The surface this binder covers on its target, a DJ-1/PfpI family protein from a Planctomycetota bacterium, is made of helices and loops that carry several acidic side chains alongside small nonpolar ones. The binder is a miniprotein of 88 residues and three helices. All structures and binding outcomes here are computed, and none has been tested by experiment.

Target sequence: MTHPTCLVLLNPGAEEIETMAVADILVRAGVSVTIAATAGGAIRGSRELPLAADTTLPEVADDPFDCIYLPGGMGSADHACNDLAVQNIIAKQLAGSGILAIICASPKALLPKGLGKGRTVTCYPALRDLVEPEVGKWLDQPVVWDGNLVTSQGPGTAMELGFHLAARLCGVEVAQQVAKDMLLTWAPA

Starting binder: MRFRLRRLRGRLGRRGLRRYLREYFRERRERYIRRAIEDLAELRAEIVASGKAGDPAAIAYFNQQVQNYIDRYPAQVAWQDAVLEALQ

Co-folded model of the target and the binder:
């Protein structure tokens, strides 16, 4: 049996809610989720909670993924901007047919290689002034799709992003059942 | 890549298991090293092509990327070596 695949890029300083909520929803939907560390040693999120990874990014960077997910957190976003392995894999994913999903502060990671040019995105609203000049359009919406790129705004929109991803990877009915099992209601826009 | 045994039936002797895991760990290490070399070589080529081979900021960035790959790697190797040693 073949399952959709998602790689979660776990940077130091990752936002814990955004990391775990999206990963949790995708696992519930039947997605094969791999969490890859982008730094050595123990990784702590933006609230100093310990987070664990399955592997390191270079070990899996040549494998194809139906979705690559970059959680937010200011430290995580800064790491993603400056880490060669992260920059290479998000560029590769965006150039291909798989989904690149980015939330909160982490849409700024599109800027170093100009990956956001011409794209419609959102981000954590406080970072709008940084991101908007470097993309095609910025929208004040919880979840914004532009082809294979999807962006979202923060921990309060993380579950909605998760359901959007589950629907795209596994089908709307699967996403709605996952939401129901989590005592939520979700419907596509 | 994740470790996957699809079927485990009968007896797998200590030496057979060690050989299998040695090859599995070797492949993972080779993938890591290959990706690191490819990423760093491409970065170096970009720095040279942009005329920044002597630029202190570009050199510092390159050195930091090398260090990042070094720092990530030892955590994996120590565990793999311990497993292979235990199976000797």
């Amino acid at each position: 049996m073949t399952h959709p695949t998602c790689l979660v890029l776990l940077n130091p300083g990752a936002e814990e809610i955004e990391t775990m909520a999206v990963a949790d929803i995708l696992v519930r939907a039947g997605v094969s989720v791999t969490i890859a560390a982008t730094a050595g040693g123990a990784i702590r999120g933006s609230r100093e909670l310990p987070l664990a990874a399955d592997t390191t990014l270079p070990e899996v960077a040549d494998d194809p993924f139906d979705c690559i997910y970059l959680p937010g957190g200011m430290g995580s976003a800064d790491h993603a901007c400056n880490d060669l392995a992260v920059q290479n894999i998000i560029a590769k994913q965006l150039a291909g047919s798989g989904i690149l999903a980015i939330i909160c502060a982490s849409p700024k990671a599109l800027l170093p290689k100009g990956l956001g040019k011409g794209r419609t995105v959102t981000c954590y609203p406080a970072l709008r002034d940084l991101v908007e000049p470097e993309v095609g359009k910025w929208l004040d919406q919880p979840v914004v799709w532009d082809g294979n790129l999807v962006t979202s705004q923060g921990p309060g929109t993380a579950m909605e992003l998760g359901f959007h991803l589950a629907a795209r990877l596994c089908g709307v009915e699967v996403a709605q059942q996952v939401a129901k099992d989590m005592l939520l209601t979700w419907a596509p826009a | 890549m994740r470790f996957r045994l699809r079927r485990l039936r009968g007896r797998l002797g200590r030496r057979g298991l060690r050989r299998y895991l040695r090859e599995y760990f070797r492949e993972r290490r080779e993938r890591y090293i290959r990706r690191a070399i490819e990423d760093l070589a491409e970065l170096r080529a970009e720095i040279v092509a942009s005329g920044k081979a002597g630029d202190p900021a570009a050199i510092a960035y390159f050195n930091q990327q090398v260090q990042n790959y070094i720092d990530r790697y030892p955590a994996q190797v120590a565990w793999q070596d311990a497993v292979l040693e235990a199976l000797q």

The binder's second helix lies against target Pro58 through Asp63, and both its second and third helices meet target Leu84. Each step makes two substitutions in the parent sequence, meaning the best binder so far.

The first step puts arginine in place of Gly13, a loop residue with no lasting target contact, and asparagine in place of Gln65, which sits in helix 3, rests on target Leu84 and hydrogen-bonds to the backbone of Asn82 and Leu84. The short version for this pair: likely worse binding. No reliable bound arrangement emerges, but asparagine, one methylene shorter, may fail to reach that backbone.

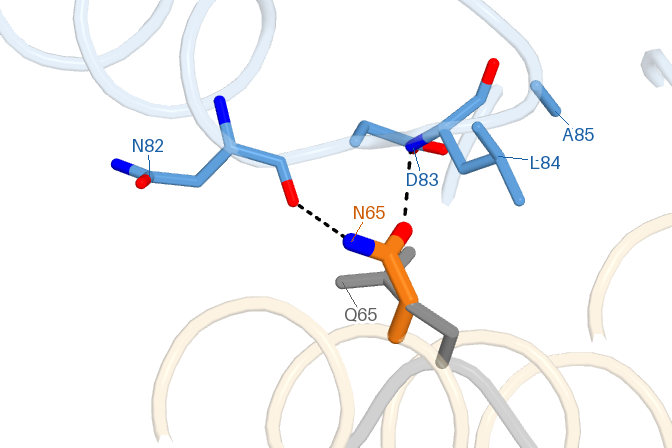
Asparagine in place of Gln65 near target Asn82 to Ala85, with the old side chain gray, the new one orange and target residues blue. Only one of the repeated predictions is pictured each time, with dashes for its possible hydrogen bonds; the text goes by what most predictions agree on, which may be fewer bonds.

Next come histidine in place of the same Gln65 and isoleucine in place of Met1, whose backbone hydrogen-bonds to target Asp63. These substitutions, when placed in the parent sequence, shift predicted binding unfavorably. The new contacts are uncertain; a rigid ring may be unable to reproduce the bonds of glutamine's amide.

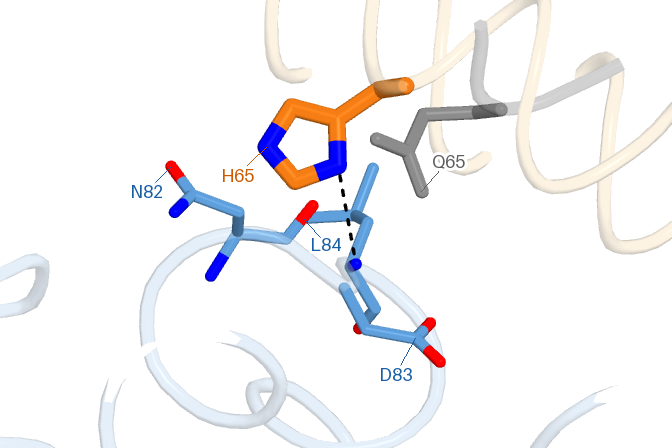
Histidine in place of Gln65, beside target Asn82, Asp83 and Leu84.

In helix 2, phenylalanine goes in place of Arg35 and tyrosine in place of Leu40. The arginine lies against target Pro58 and Ala61 and forms a salt bridge with Asp62, while the leucine grazes target Leu84. Owing to these substitutions, the modelled complex weakens. Its geometry is unsettled, though phenylalanine has no charge with which to keep the salt bridge.

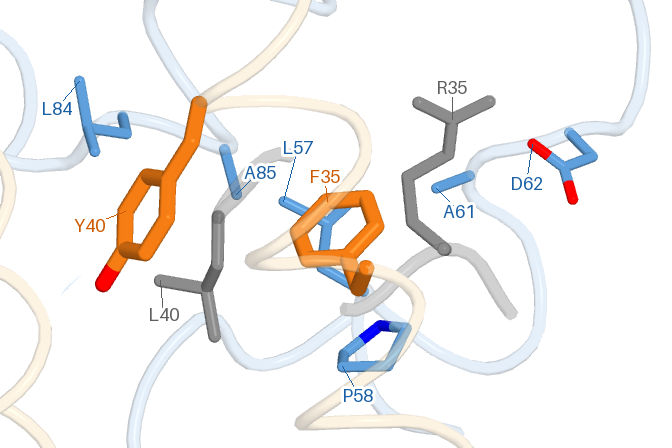
Phenylalanine in place of Arg35 and tyrosine in place of Leu40, with target Pro58, Ala61, Asp62 and Leu84.

The same helix then receives asparagine in place of Arg31, which pairs with target Asp63 and bonds to the Glu59 backbone, and lysine in place of Asp39, which touches target Leu84 and hydrogen-bonds to Asn88. This variant is predicted to bind the target worse. It cannot be placed with confidence, and either the lost salt bridge or the charge reversal could be responsible.

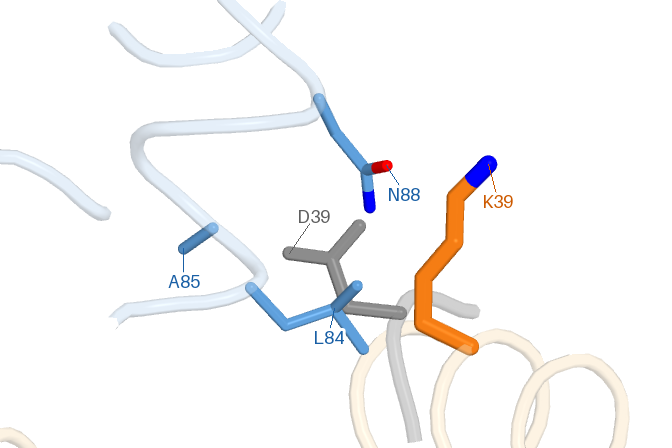
Lysine in place of Asp39, near target Leu84, Ala85 and Asn88.

Another step combines methionine in place of Arg31, the partner of target Asp63, with serine in place of Tyr32, whose ring covers target Pro58 and Glu59. The variant is expected to lose affinity for the target. Its contacts are unresolved, but giving up both a charge and a broad packing surface is a plausible cause.

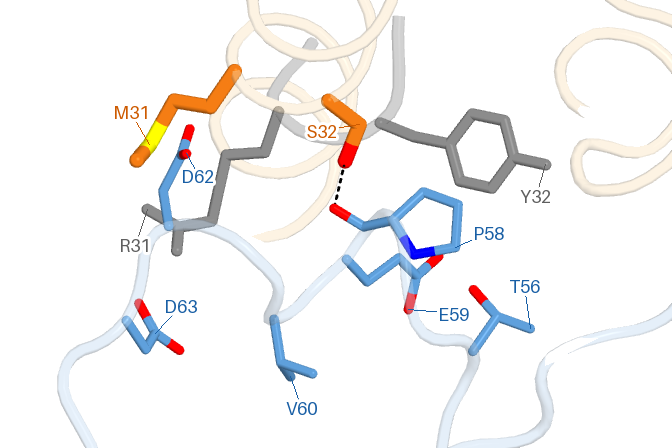
Methionine in place of Arg31 and serine in place of Tyr32, with target Pro58, Glu59 and Asp63.

Tryptophan in place of Leu43, which leans on target Leu84 from helix 2, arrives with tyrosine in place of Gln80, a helix 3 residue without a regular target partner. All told, the variant is computed to bind more weakly. No dependable structure explains why, although the indole may be too bulky for a leucine-to-leucine contact.

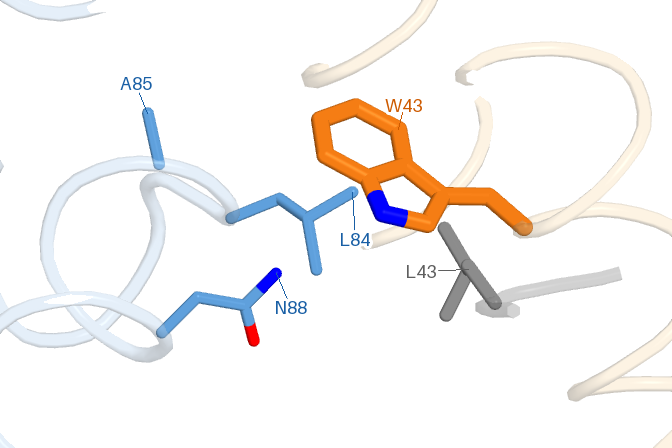
Tryptophan in place of Leu43, overlaid on the parent's pose near target Leu84, Ala85 and Asn88.

Helix 3 now takes phenylalanine in place of the backbone-bonding Gln65 and histidine in place of Arg72, which touches target Ala39 and forms a salt bridge with Asp83. In short, binding is predicted to be worse. The binder's placement is doubtful, but phenylalanine cannot supply glutamine's hydrogen bonds, a loss that may also underlie the earlier results at this position.

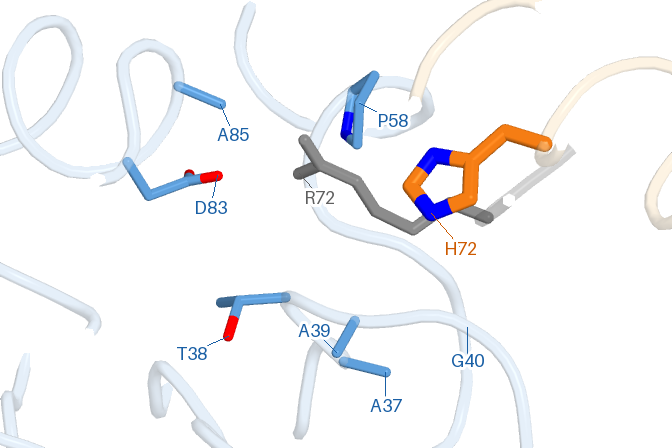
Histidine in place of Arg72, overlaid on the parent's pose near target Ala39 and Asp83.

The following step sets histidine in place of both Arg28 and Asn68. From helix 2, the arginine hydrogen-bonds to target Thr55 and pairs with Glu59; from helix 3, the asparagine brushes target Asp83. The two histidines, when placed in the parent sequence, leave predicted binding about where it was. Binder His28 rests on and hydrogen-bonds to target Glu59, and binder His68 settles against target Asp83, perhaps offsetting the lost salt bridge. Neither is carried forward.

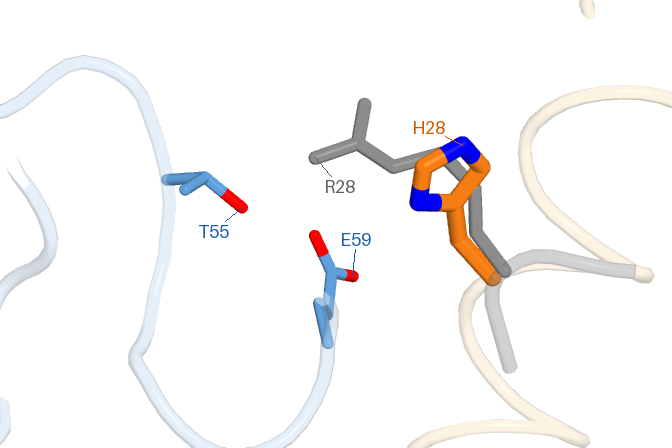
Histidine in place of Arg28, beside target Thr55 and Glu59.

Tryptophan in place of Asp39 is then paired with glutamine in place of Glu42. Both original acids face target Asn88, the first hydrogen-bonding to it and the second only skimming it. Owing to this pair, the complex is expected to weaken. With no trustworthy geometry, a lost hydrogen bond is only an inference, though it would also fit the lysine variant.

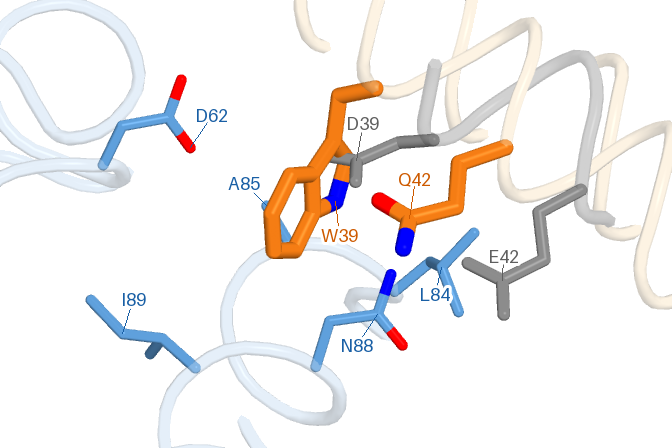
Tryptophan in place of Asp39 and glutamine in place of Glu42, near target Leu84 and Asn88.

Lysine goes in place of Arg2, which forms a salt bridge from helix 1 to target Asp54, and valine in place of Tyr61, which bonds from helix 3 to the target's Asn82 backbone. The variant probably binds worse, by the prediction. Its contacts remain undefined; lysine keeps the charge, but valine lacks tyrosine's reach and hydroxyl.

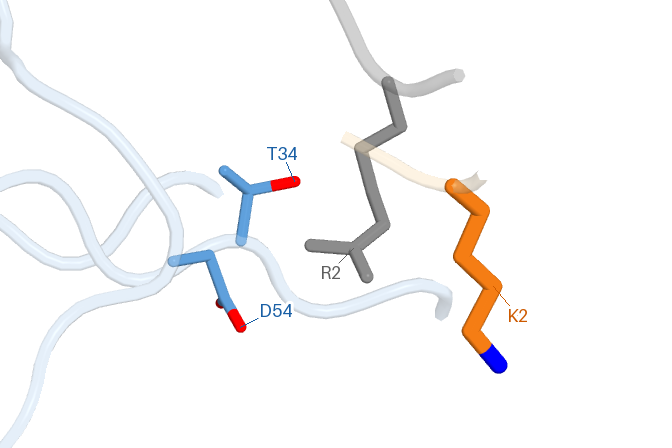
Lysine in place of Arg2, overlaid on the parent's pose near target Thr34 and Asp54.

Lysine in place of Arg2 returns with lysine in place of Arg35, altering the partners of target Asp54 and Asp62. This variant is predicted to lose affinity and has no well-defined binding mode. Since both charges survive, arginine's flat, multiply hydrogen-bonding guanidinium may matter at one site or both.

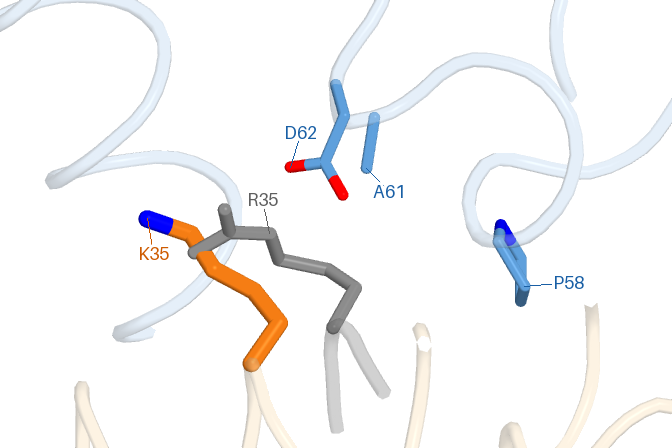
Lysine in place of Arg35, with target Pro58, Ala61 and Asp62.

Asparagine in place of Arg31 also returns, now with tryptophan in place of Gln65. The original residues engage target Asp63 and the backbone around Leu84, respectively. All told, the variant binds more weakly in the model. No firm arrangement separates the two effects, and each substitution plausibly removes polar bonds.

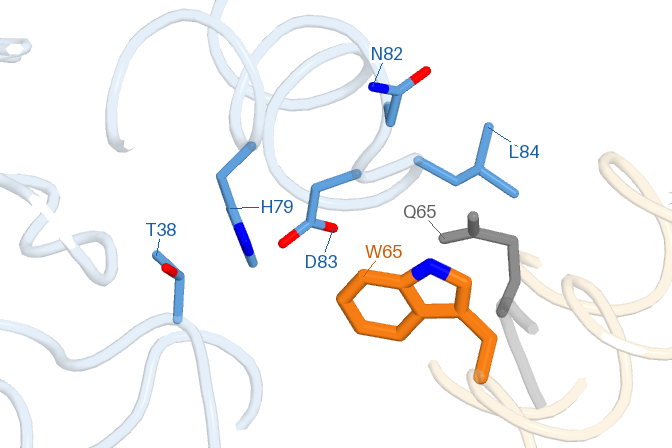
Tryptophan in place of Gln65, near target Asn82, Asp83 and Leu84.

The next step introduces glutamate in place of Arg34, a helix 2 residue that just reaches target Asp62, and glutamine in place of Arg72, the partner of target Ala39 and Asp83. The short version: predicted binding is far better. Binder Glu34 makes no persistent contact, while Gln72 hydrogen-bonds to the target's Thr38 backbone and lies against its Pro58.

The whole binder shifts. Its Arg28 trades a salt bridge with target Glu59 for one with Asp63 and takes over the Glu59 backbone bond from binder Arg31. Binder Arg35 gains a bond to the target's Ala61 backbone, and binder Tyr32 leaves target Glu59. This reseating may explain the gain, but neither substitution can be credited alone. Both enter the parent sequence.

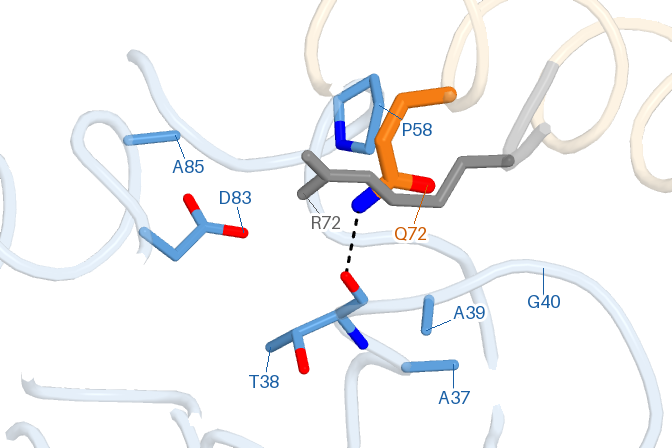
Glutamine in place of Arg72, with target Thr38, Ala39, Pro58 and Asp83.

That parent receives glutamate in place of Gly10 in helix 1 and asparagine in place of Pro74 in helix 3, where neither old residue keeps contact with the target. These substitutions shift computed binding favorably. The new side chains also lack lasting contacts, although binder Tyr32 gains packing against target Ala61 and binder Tyr61 loses it against target Asn82. The contacts do not clearly explain the result; replacing glycine and proline may steady the helices. Both substitutions are kept.

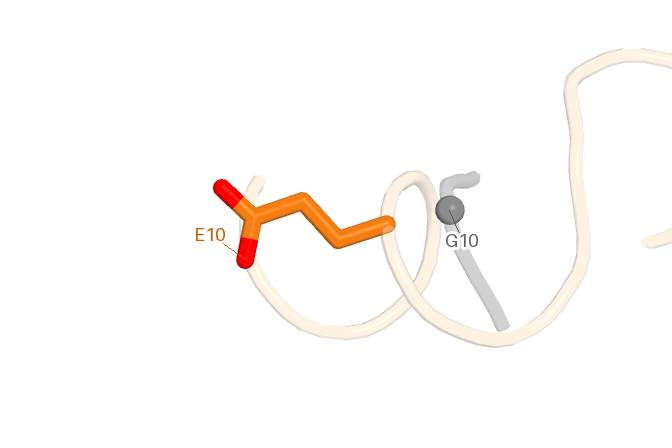
Glutamate in place of Gly10, with no target residue near enough to draw.

Alanine then goes in place of Arg4, a helix 1 residue with no stable target partner, and valine in place of Arg35, which now holds target Ala61 and Asp62 while lying near the like-charged Lys92. Owing to these substitutions, the predicted complex weakens greatly. No credible pose remains, and losing the salt bridge and backbone bond probably outweighs any relief from repulsion.

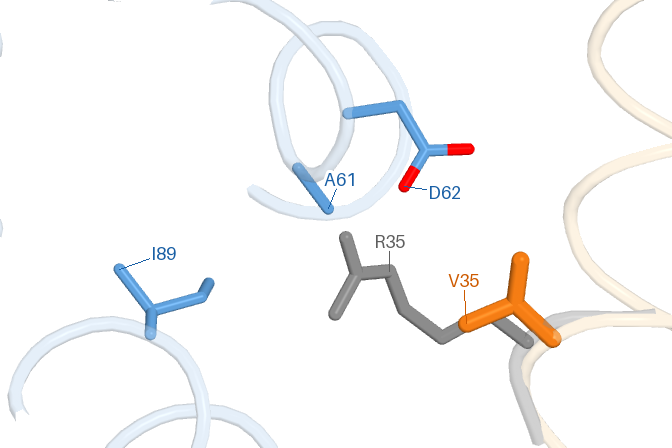
Valine in place of Arg35, overlaid on the parent's pose near target Ala61, Asp62 and Ile89.

The best design carries Glu10, Glu34, Gln72 and Asn74, and is predicted to bind far better than the start: MRFRLRRLRERLGRRGLRRYLREYFRERRERYIERAIEDLAELRAEIVASGKAGDPAAIAYFNQQVQNYIDQYNAQVAWQDAVLEALQ

In its confidently modelled interface, binder Gln72 hydrogen-bonds to target Asp83, and binder Arg31 rests on target Asp62. Farther along helix 3, Gln76 and Gln80 hydrogen-bond to target Glu59, while Trp79 spreads over target Asp54, Thr55, Thr56 and Glu59.

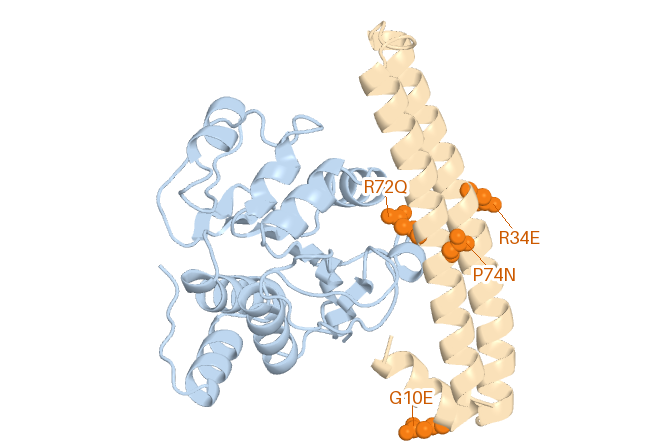
The final complex, with the target pale blue, the binder pale orange and side chains changed from the start as orange spheres.

The predictions favor a binder that meets target Asp54, Asp63 and Asp62 with arginines at positions 2, 28 and 35, respectively. They favor nonpolar packing by binder Tyr32 over target Pro58 and Ala61, by binder Leu43 and Tyr69 around target Leu84, and by binder Trp79 beside target Thr55. Binder Gln65 and Asp39 supply hydrogen bonds around target Leu84, and glutamine suits position 72, at least alongside Glu34. Glycine and proline within the helices appear best avoided, as do added bulk at position 43 and replacement of Arg31, Arg35, Asp39 or Gln65. Because every substitution comes paired with another, each single-position preference remains an inference.